Mutating a nanobody against a Vampirovibrio DUF2203 protein

A phenylalanine on a helix stands out at this site on the DUF2203 domain-containing protein from Vampirovibrio. Nonpolar side chains surround it, and a neighboring strand and loop carry an arginine and two aspartates. The binder is a nanobody. All structures and outcomes here are computational predictions, not experimental measurements.

Target sequence: MTAYEFNKFFALEEAVEELPWVVGQLKQAHAEMRELRDAAILSKRLVLARQNSGRKTTDAEVVALQERFEAFEEAVAAWVDKFGQQGIILRDVDAGLIDFPYRAESTGEVYLLCWRLNEDGIFYFHGVNEGFAGRHPITLLPD

Starting nanobody: DVQLVESGGGLVQPGGSLRLSCAASESFLALYAMAWYRQGPGEQRELVAVIDIAGSTNYADSVKGRFTISRDNAKNMVYLLMSNLRPEDTAVYYCNRLDHGPWGQGTQVTVSS

Residues are numbered sequentially along each chain, without an antibody numbering scheme. At the start, the nanobody's CDR1 covers that phenylalanine, the target's Phe72, while CDR2 meets the strand around Arg91 and CDR3 reaches Asp94 and Phe132. Every mutation is in the nanobody, and each round is compared with the parent sequence, the best design up to that point.

1. What does A33E do in CDR1? The variant is less likely to bind, by the model. Ala33 rests against the target's Asp92 and hydrogen bonds to it through the backbone, whereas the glutamate variant cannot be placed with confidence. A larger, negative side chain beside an aspartate probably brings crowding and repulsion. Ala33 stays.

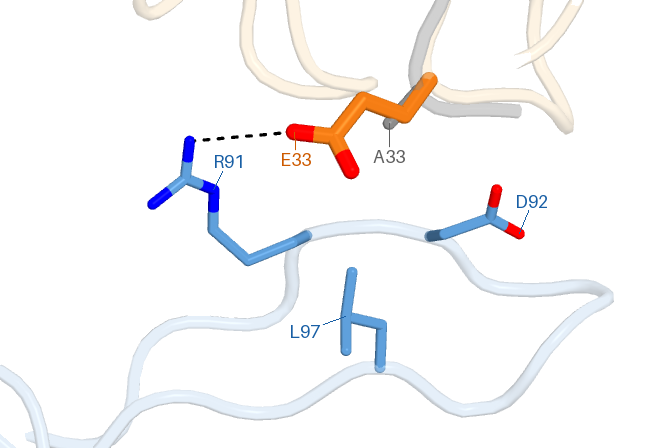
A33E near the target's Arg91, Asp92 and Leu97, with the old side chain gray, the new one orange and target residues blue. These views use one predicted model apiece and draw its polar contacts as dashes; the text follows the consensus of the predictions, so the two can differ.

2. How does H100L in CDR3 fare? Predicted affinity is higher. His100 has no lasting contact with the target, but leucine lies against the target's Asp92, Leu97, Arg116 and Phe132, apparently filling a partly nonpolar patch. The nanobody's Tyr32 also gains a hydrogen bond to Asp94, although Ala33 loses its bond to Asp92. H100L joins the parent sequence.

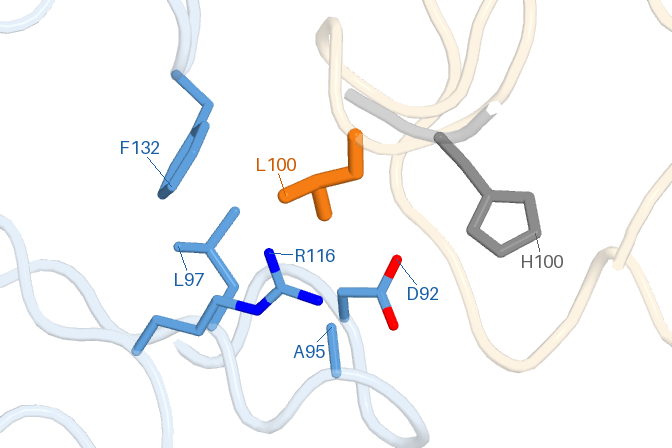
H100L with the target's Asp92, Ala95, Leu97, Arg116 and Phe132.

3. What comes of F28P in CDR1 together with S56N in CDR2? By the model, this design is far more likely to bind. Pro28 touches the same target residues as Phe28 does: Arg37, Ala40, Ile41 and Phe72. Position 56 makes no consistent contact as serine or asparagine, while the nanobody's Ser27 gains a hydrogen bond to Arg37. Proline may stiffen the loop in a useful shape, but the contacts hardly explain so large a gain, and neither mutation can be credited alone. Both are carried forward.

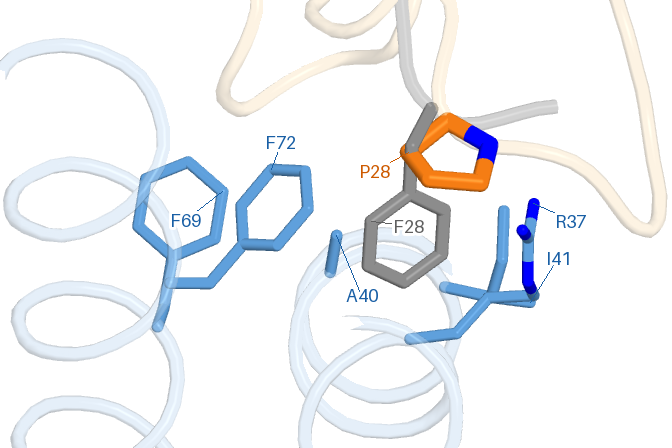
F28P with the target's Arg37, Ala40, Ile41, Phe69 and Phe72.

4. What happens with I53F in CDR2? Predicted affinity is much lower. Ile53 nestles against the target's Val80, Leu90 and Arg91; phenylalanine leaves them for Phe72 and Val93. In CDR1, Pro28 loses Ala40 and Ala30 loses Phe72. The ring seems too bulky for isoleucine's place and may disturb the neighboring loop. The parent sequence is unchanged.

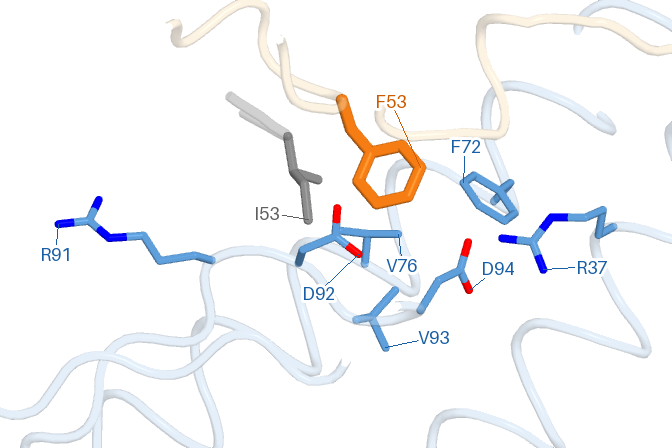
I53F with the target's Arg37, Phe72, Val76, Arg91, Asp92, Val93 and Asp94.

5. And if I53F comes with R97V in CDR3? The model makes this pair far less likely to bind. In the parent sequence, Ile53 sits on the target's Val80, Leu90 and Arg91, and Arg97 forms a salt bridge with Asp92. The variant has no reliable placement. Valine cannot make that bridge, but I53F is very costly alone, so the share of R97V is unknown. Neither is kept.

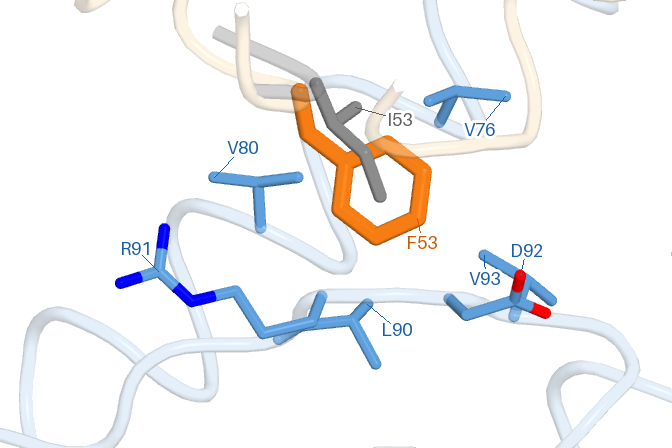
I53F, with the variant laid onto the earlier design's pose, beside the target's Val76, Val80, Leu90, Arg91, Asp92 and Val93.

6. How do R97K and L100I, both in CDR3, work out? Together they give lower predicted affinity. Lysine preserves the salt bridge to the target's Asp92. Ile100 still meets the target's Leu97 and Phe132 but loses Asp92 and Arg116, perhaps because it branches closer to the backbone than leucine. That is a plausible cost, though lysine may contribute too. Both are set aside.

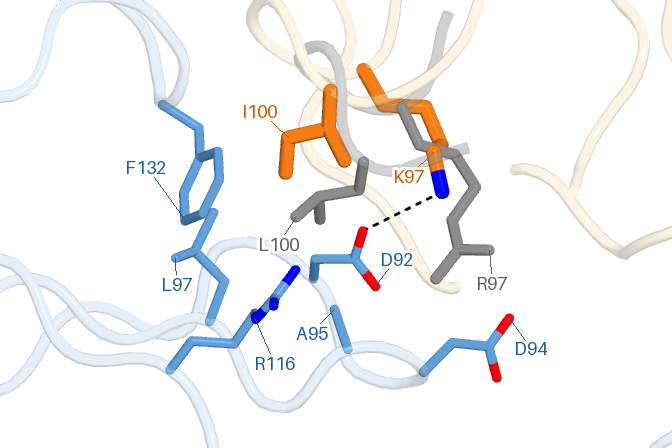
L100I and R97K with the target's Asp92, Asp94, Ala95, Leu97, Arg116 and Phe132.

7. What is the effect of I53V with R97K? Binding becomes much less likely, by the model. Lys97 again bridges to the target's Asp92, but the shorter Val53 touches only Val80, giving up Leu90 and Arg91. The nanobody's Leu100 also loses the target's Leu97. An underfilled space at position 53 is a reasonable explanation, although the pairing leaves it unproven. The parent sequence stands.

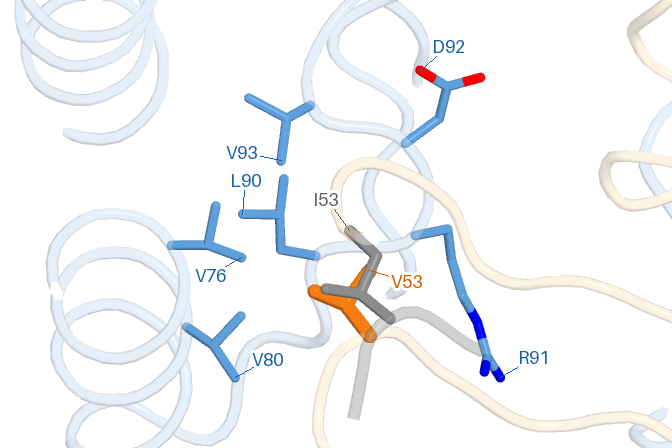
I53V with the target's Val76, Val80, Leu90, Arg91, Asp92 and Val93.

8. Where does Y32R in CDR1 lead when paired with L100I? It leads to much lower predicted affinity. Tyr32 lies against the target's Asp92 and Asp94 and hydrogen bonds to the latter. Arg32 forms salt bridges with both, but the nanobody's Arg97 loses its bridge to Asp92, and Glu26 loses its bridge to the target's Arg45. Of leucine's partners, Ile100 retains only Arg116. Either mutation could be responsible, and neither is adopted.

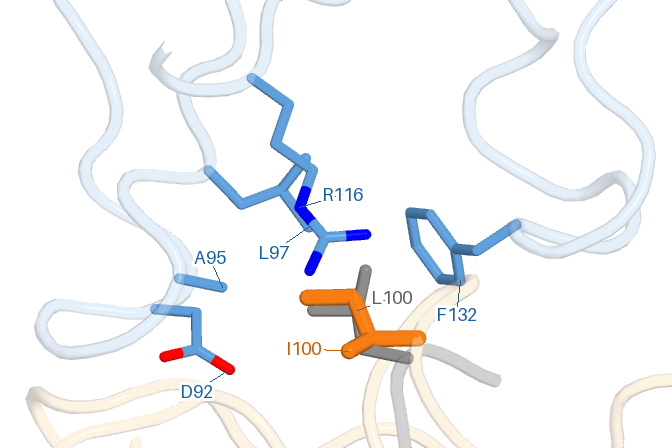
L100I with the target's Asp92, Ala95, Leu97, Arg116 and Phe132.

9. What about R97S and L100Y in CDR3? This variant is less likely to bind, according to the model. Ser97 only grazes the target's Asp92, so the salt bridge is gone. Tyr100 keeps the target's Arg116 and Phe132, hydrogen bonds to Arg116 and reaches Ala95, but leaves Asp92 and Leu97. The new contacts seem not to repay the losses, though the two mutations cannot be judged separately. Arg97 and Leu100 remain.

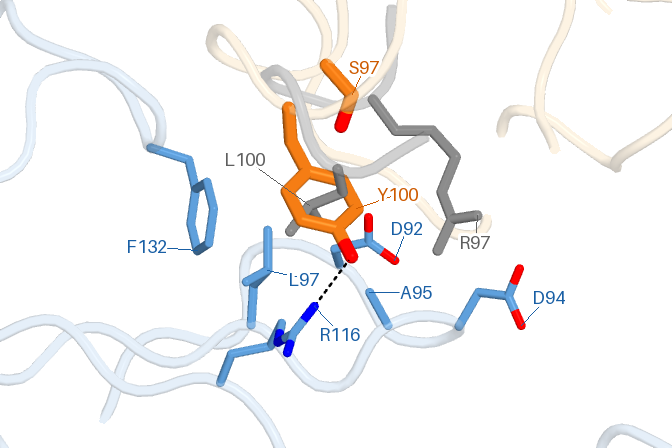
L100Y and R97S with the target's Asp92, Asp94, Ala95, Leu97, Arg116 and Phe132.

10. What does Y32L do in CDR1? Predicted affinity falls sharply. Leucine still touches the target's Asp92 but loses both tyrosine's packing against Asp94 and its hydrogen bond there. The nanobody's Leu100 also slips off the target's Leu97. A shorter, wholly nonpolar side chain appears to be a poor match for this acidic surface. Tyr32 is retained.

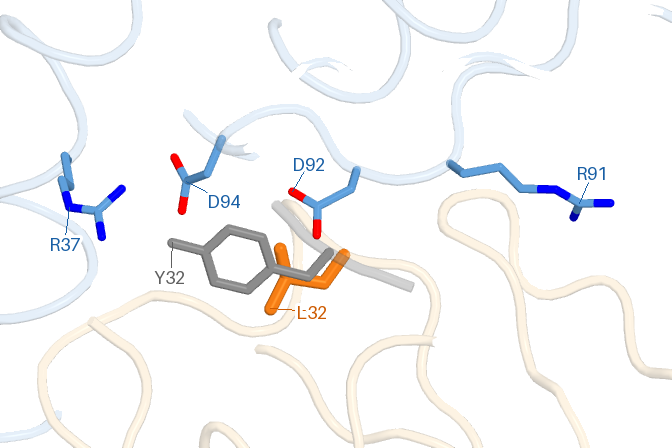
Y32L with the target's Arg37, Arg91, Asp92 and Asp94.

11. How does the design respond to L100R in CDR3? It is far less likely to bind, by the model. Arginine abandons leucine's patch on the target's Asp92, Leu97, Arg116 and Phe132 for a salt bridge with Asp94. The nanobody shifts, and Ser27 and Pro28 lose the target's Arg37 and Ala40, respectively. The long, charged side chain probably suits the acidic loop better than the patch, at the expense of the overall fit. Leu100 stays.

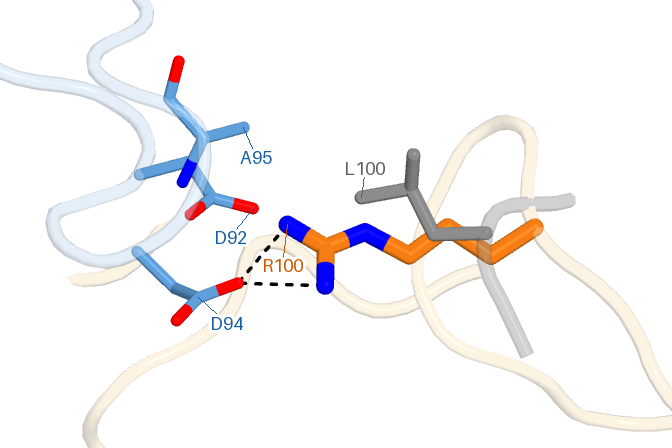
L100R, with the old binder laid onto the new pose, beside the target's Asp92, Asp94 and Ala95.

12. What follows from L31D in CDR1? Predicted affinity drops steeply. Leu31 tucks among the target's Met33, Phe72 and Val93, and its backbone hydrogen bonds to that of Val93. With aspartate, the model finds no dependable arrangement of the complex. Burying a charge among these nonpolar side chains, close to Asp94, is probably too costly. The mutation is discarded.

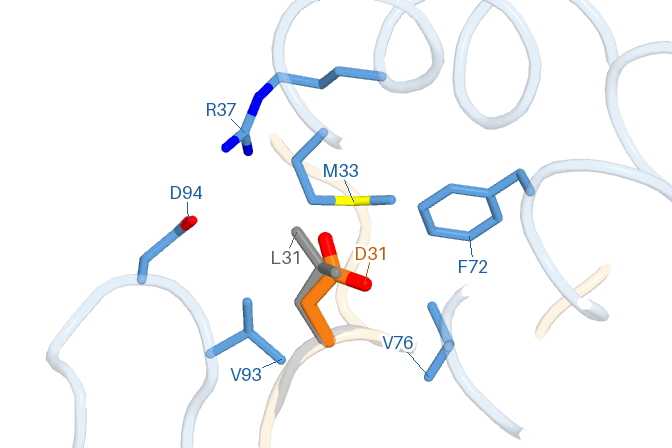
L31D, with the variant laid onto the earlier design's pose, beside the target's Met33, Arg37, Phe72, Val76, Val93 and Asp94.

13. How does S27N in CDR1 turn out? Predicted affinity is about the same. Ser27 hydrogen bonds to the target's Arg37, while asparagine only brushes Arg37 and Asp94. That bond therefore seems to add little by itself. With no clear gain, the parent sequence keeps serine.

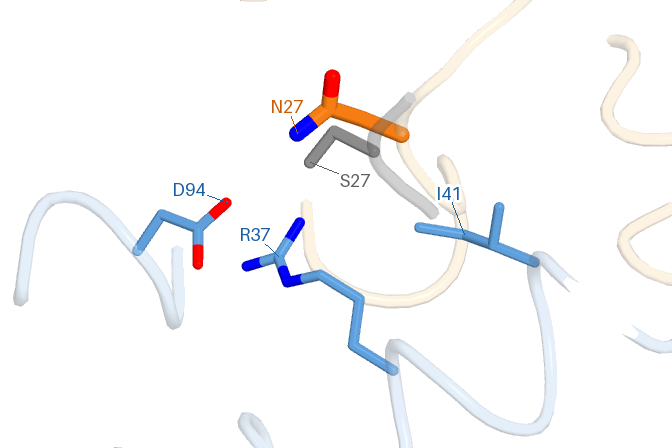
S27N with the target's Arg37, Ile41 and Asp94.

14. What results from P28F in CDR1 with I53L in CDR2? The model rates the pair less likely to bind. Leu53 keeps isoleucine's partners on the target, Val80, Leu90 and Arg91. Phe28 keeps Arg37, Ala40 and Phe72 but misses Ile41, and nearby Ala24, Glu26 and Ser27 lose their polar links to the target's Lys44, Arg45 and Arg37. This fits the idea that proline organizes the loop, although I53L may share the cost. Neither is carried forward.

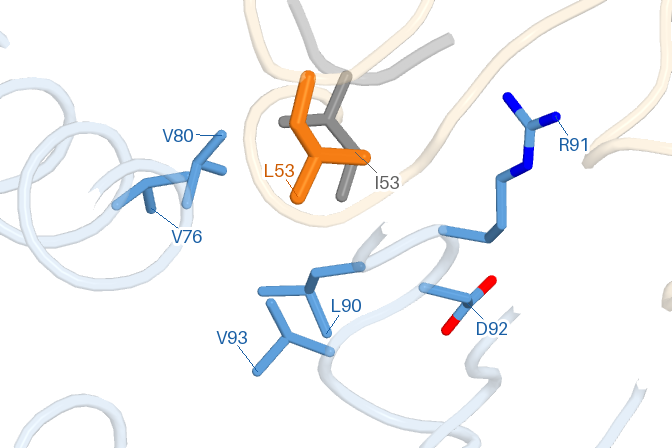
I53L with the target's Val76, Val80, Leu90, Arg91, Asp92 and Val93.

15. What does Y32R do on its own? Predicted affinity is lower. Arginine again trades tyrosine's hydrogen bond for salt bridges with the target's Asp92 and Asp94, while the nanobody's Arg97 and Glu26 lose their bridges to Asp92 and Arg45. The two nanobody arginines may compete for Asp92. The drop is smaller than in round 8, suggesting that L100I adds a penalty there. The parent sequence is kept.

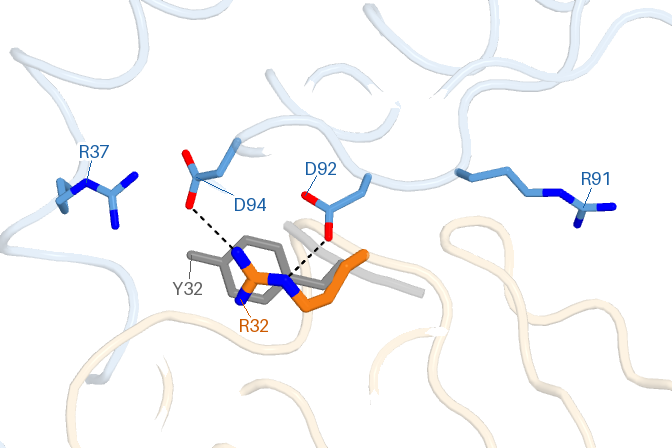
Y32R with the target's Arg37, Arg91, Asp92 and Asp94.

16. How does Y32F in CDR1 compare? By the model, it is less likely to bind. Phenylalanine still lies against the target's Asp92 and Asp94, but without the hydroxyl it cannot hydrogen bond to Asp94. The nanobody's Ala24 and Asn58 also lose the target's Lys44 and Tyr4. Since the loss is milder than with leucine, both ring and hydroxyl appear to matter. Tyr32 remains.

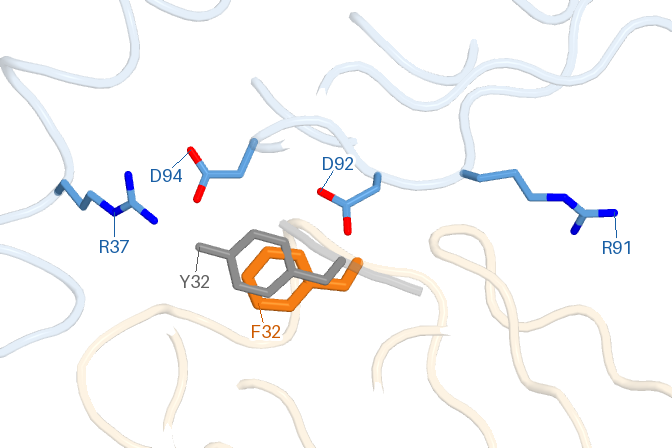
Y32F with the target's Arg37, Arg91, Asp92 and Asp94.

The best design overall is the one from round 3, carrying F28P, S56N and H100L. Its predicted affinity is far higher than that of the starting nanobody, and its interface is modelled with confidence.

Final nanobody: DVQLVESGGGLVQPGGSLRLSCAASESPLALYAMAWYRQGPGEQRELVAVIDIAGNTNYADSVKGRFTISRDNAKNMVYLLMSNLRPEDTAVYYCNRLDLGPWGQGTQVTVSS

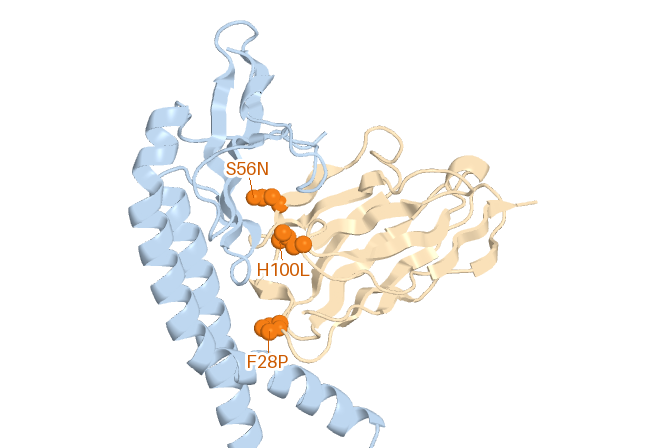
The whole final complex, with the target pale blue, the nanobody pale orange and the side chains that differ from the start as orange spheres.

What does this target want from a binder? The predictions favor well-fitted nonpolar side chains at three places: Leu31 among the target's Met33, Phe72 and Val93; Ile53 against Val80, Leu90 and Arg91; and Leu100 on the patch around the target's Leu97 and Phe132. They also favor Pro28 against the target's helices, though its benefit is never separated from that of S56N.

At the target's Asp92 and Asp94, the model prefers Tyr32, with both ring and hydroxyl. The favored design also pairs Arg97 with Asp92, although position 97 is only ever varied alongside another. Position 27 accepts serine or asparagine.

The predictions argue against acidic residues at positions 31 and 33, arginine at 32 or 100, leucine or phenylalanine at 32, and phenylalanine at 53. Paired mutations also cast doubt on Val53 and Ile100. In these models, a new salt bridge does not make up for the packing and polar contacts it displaces.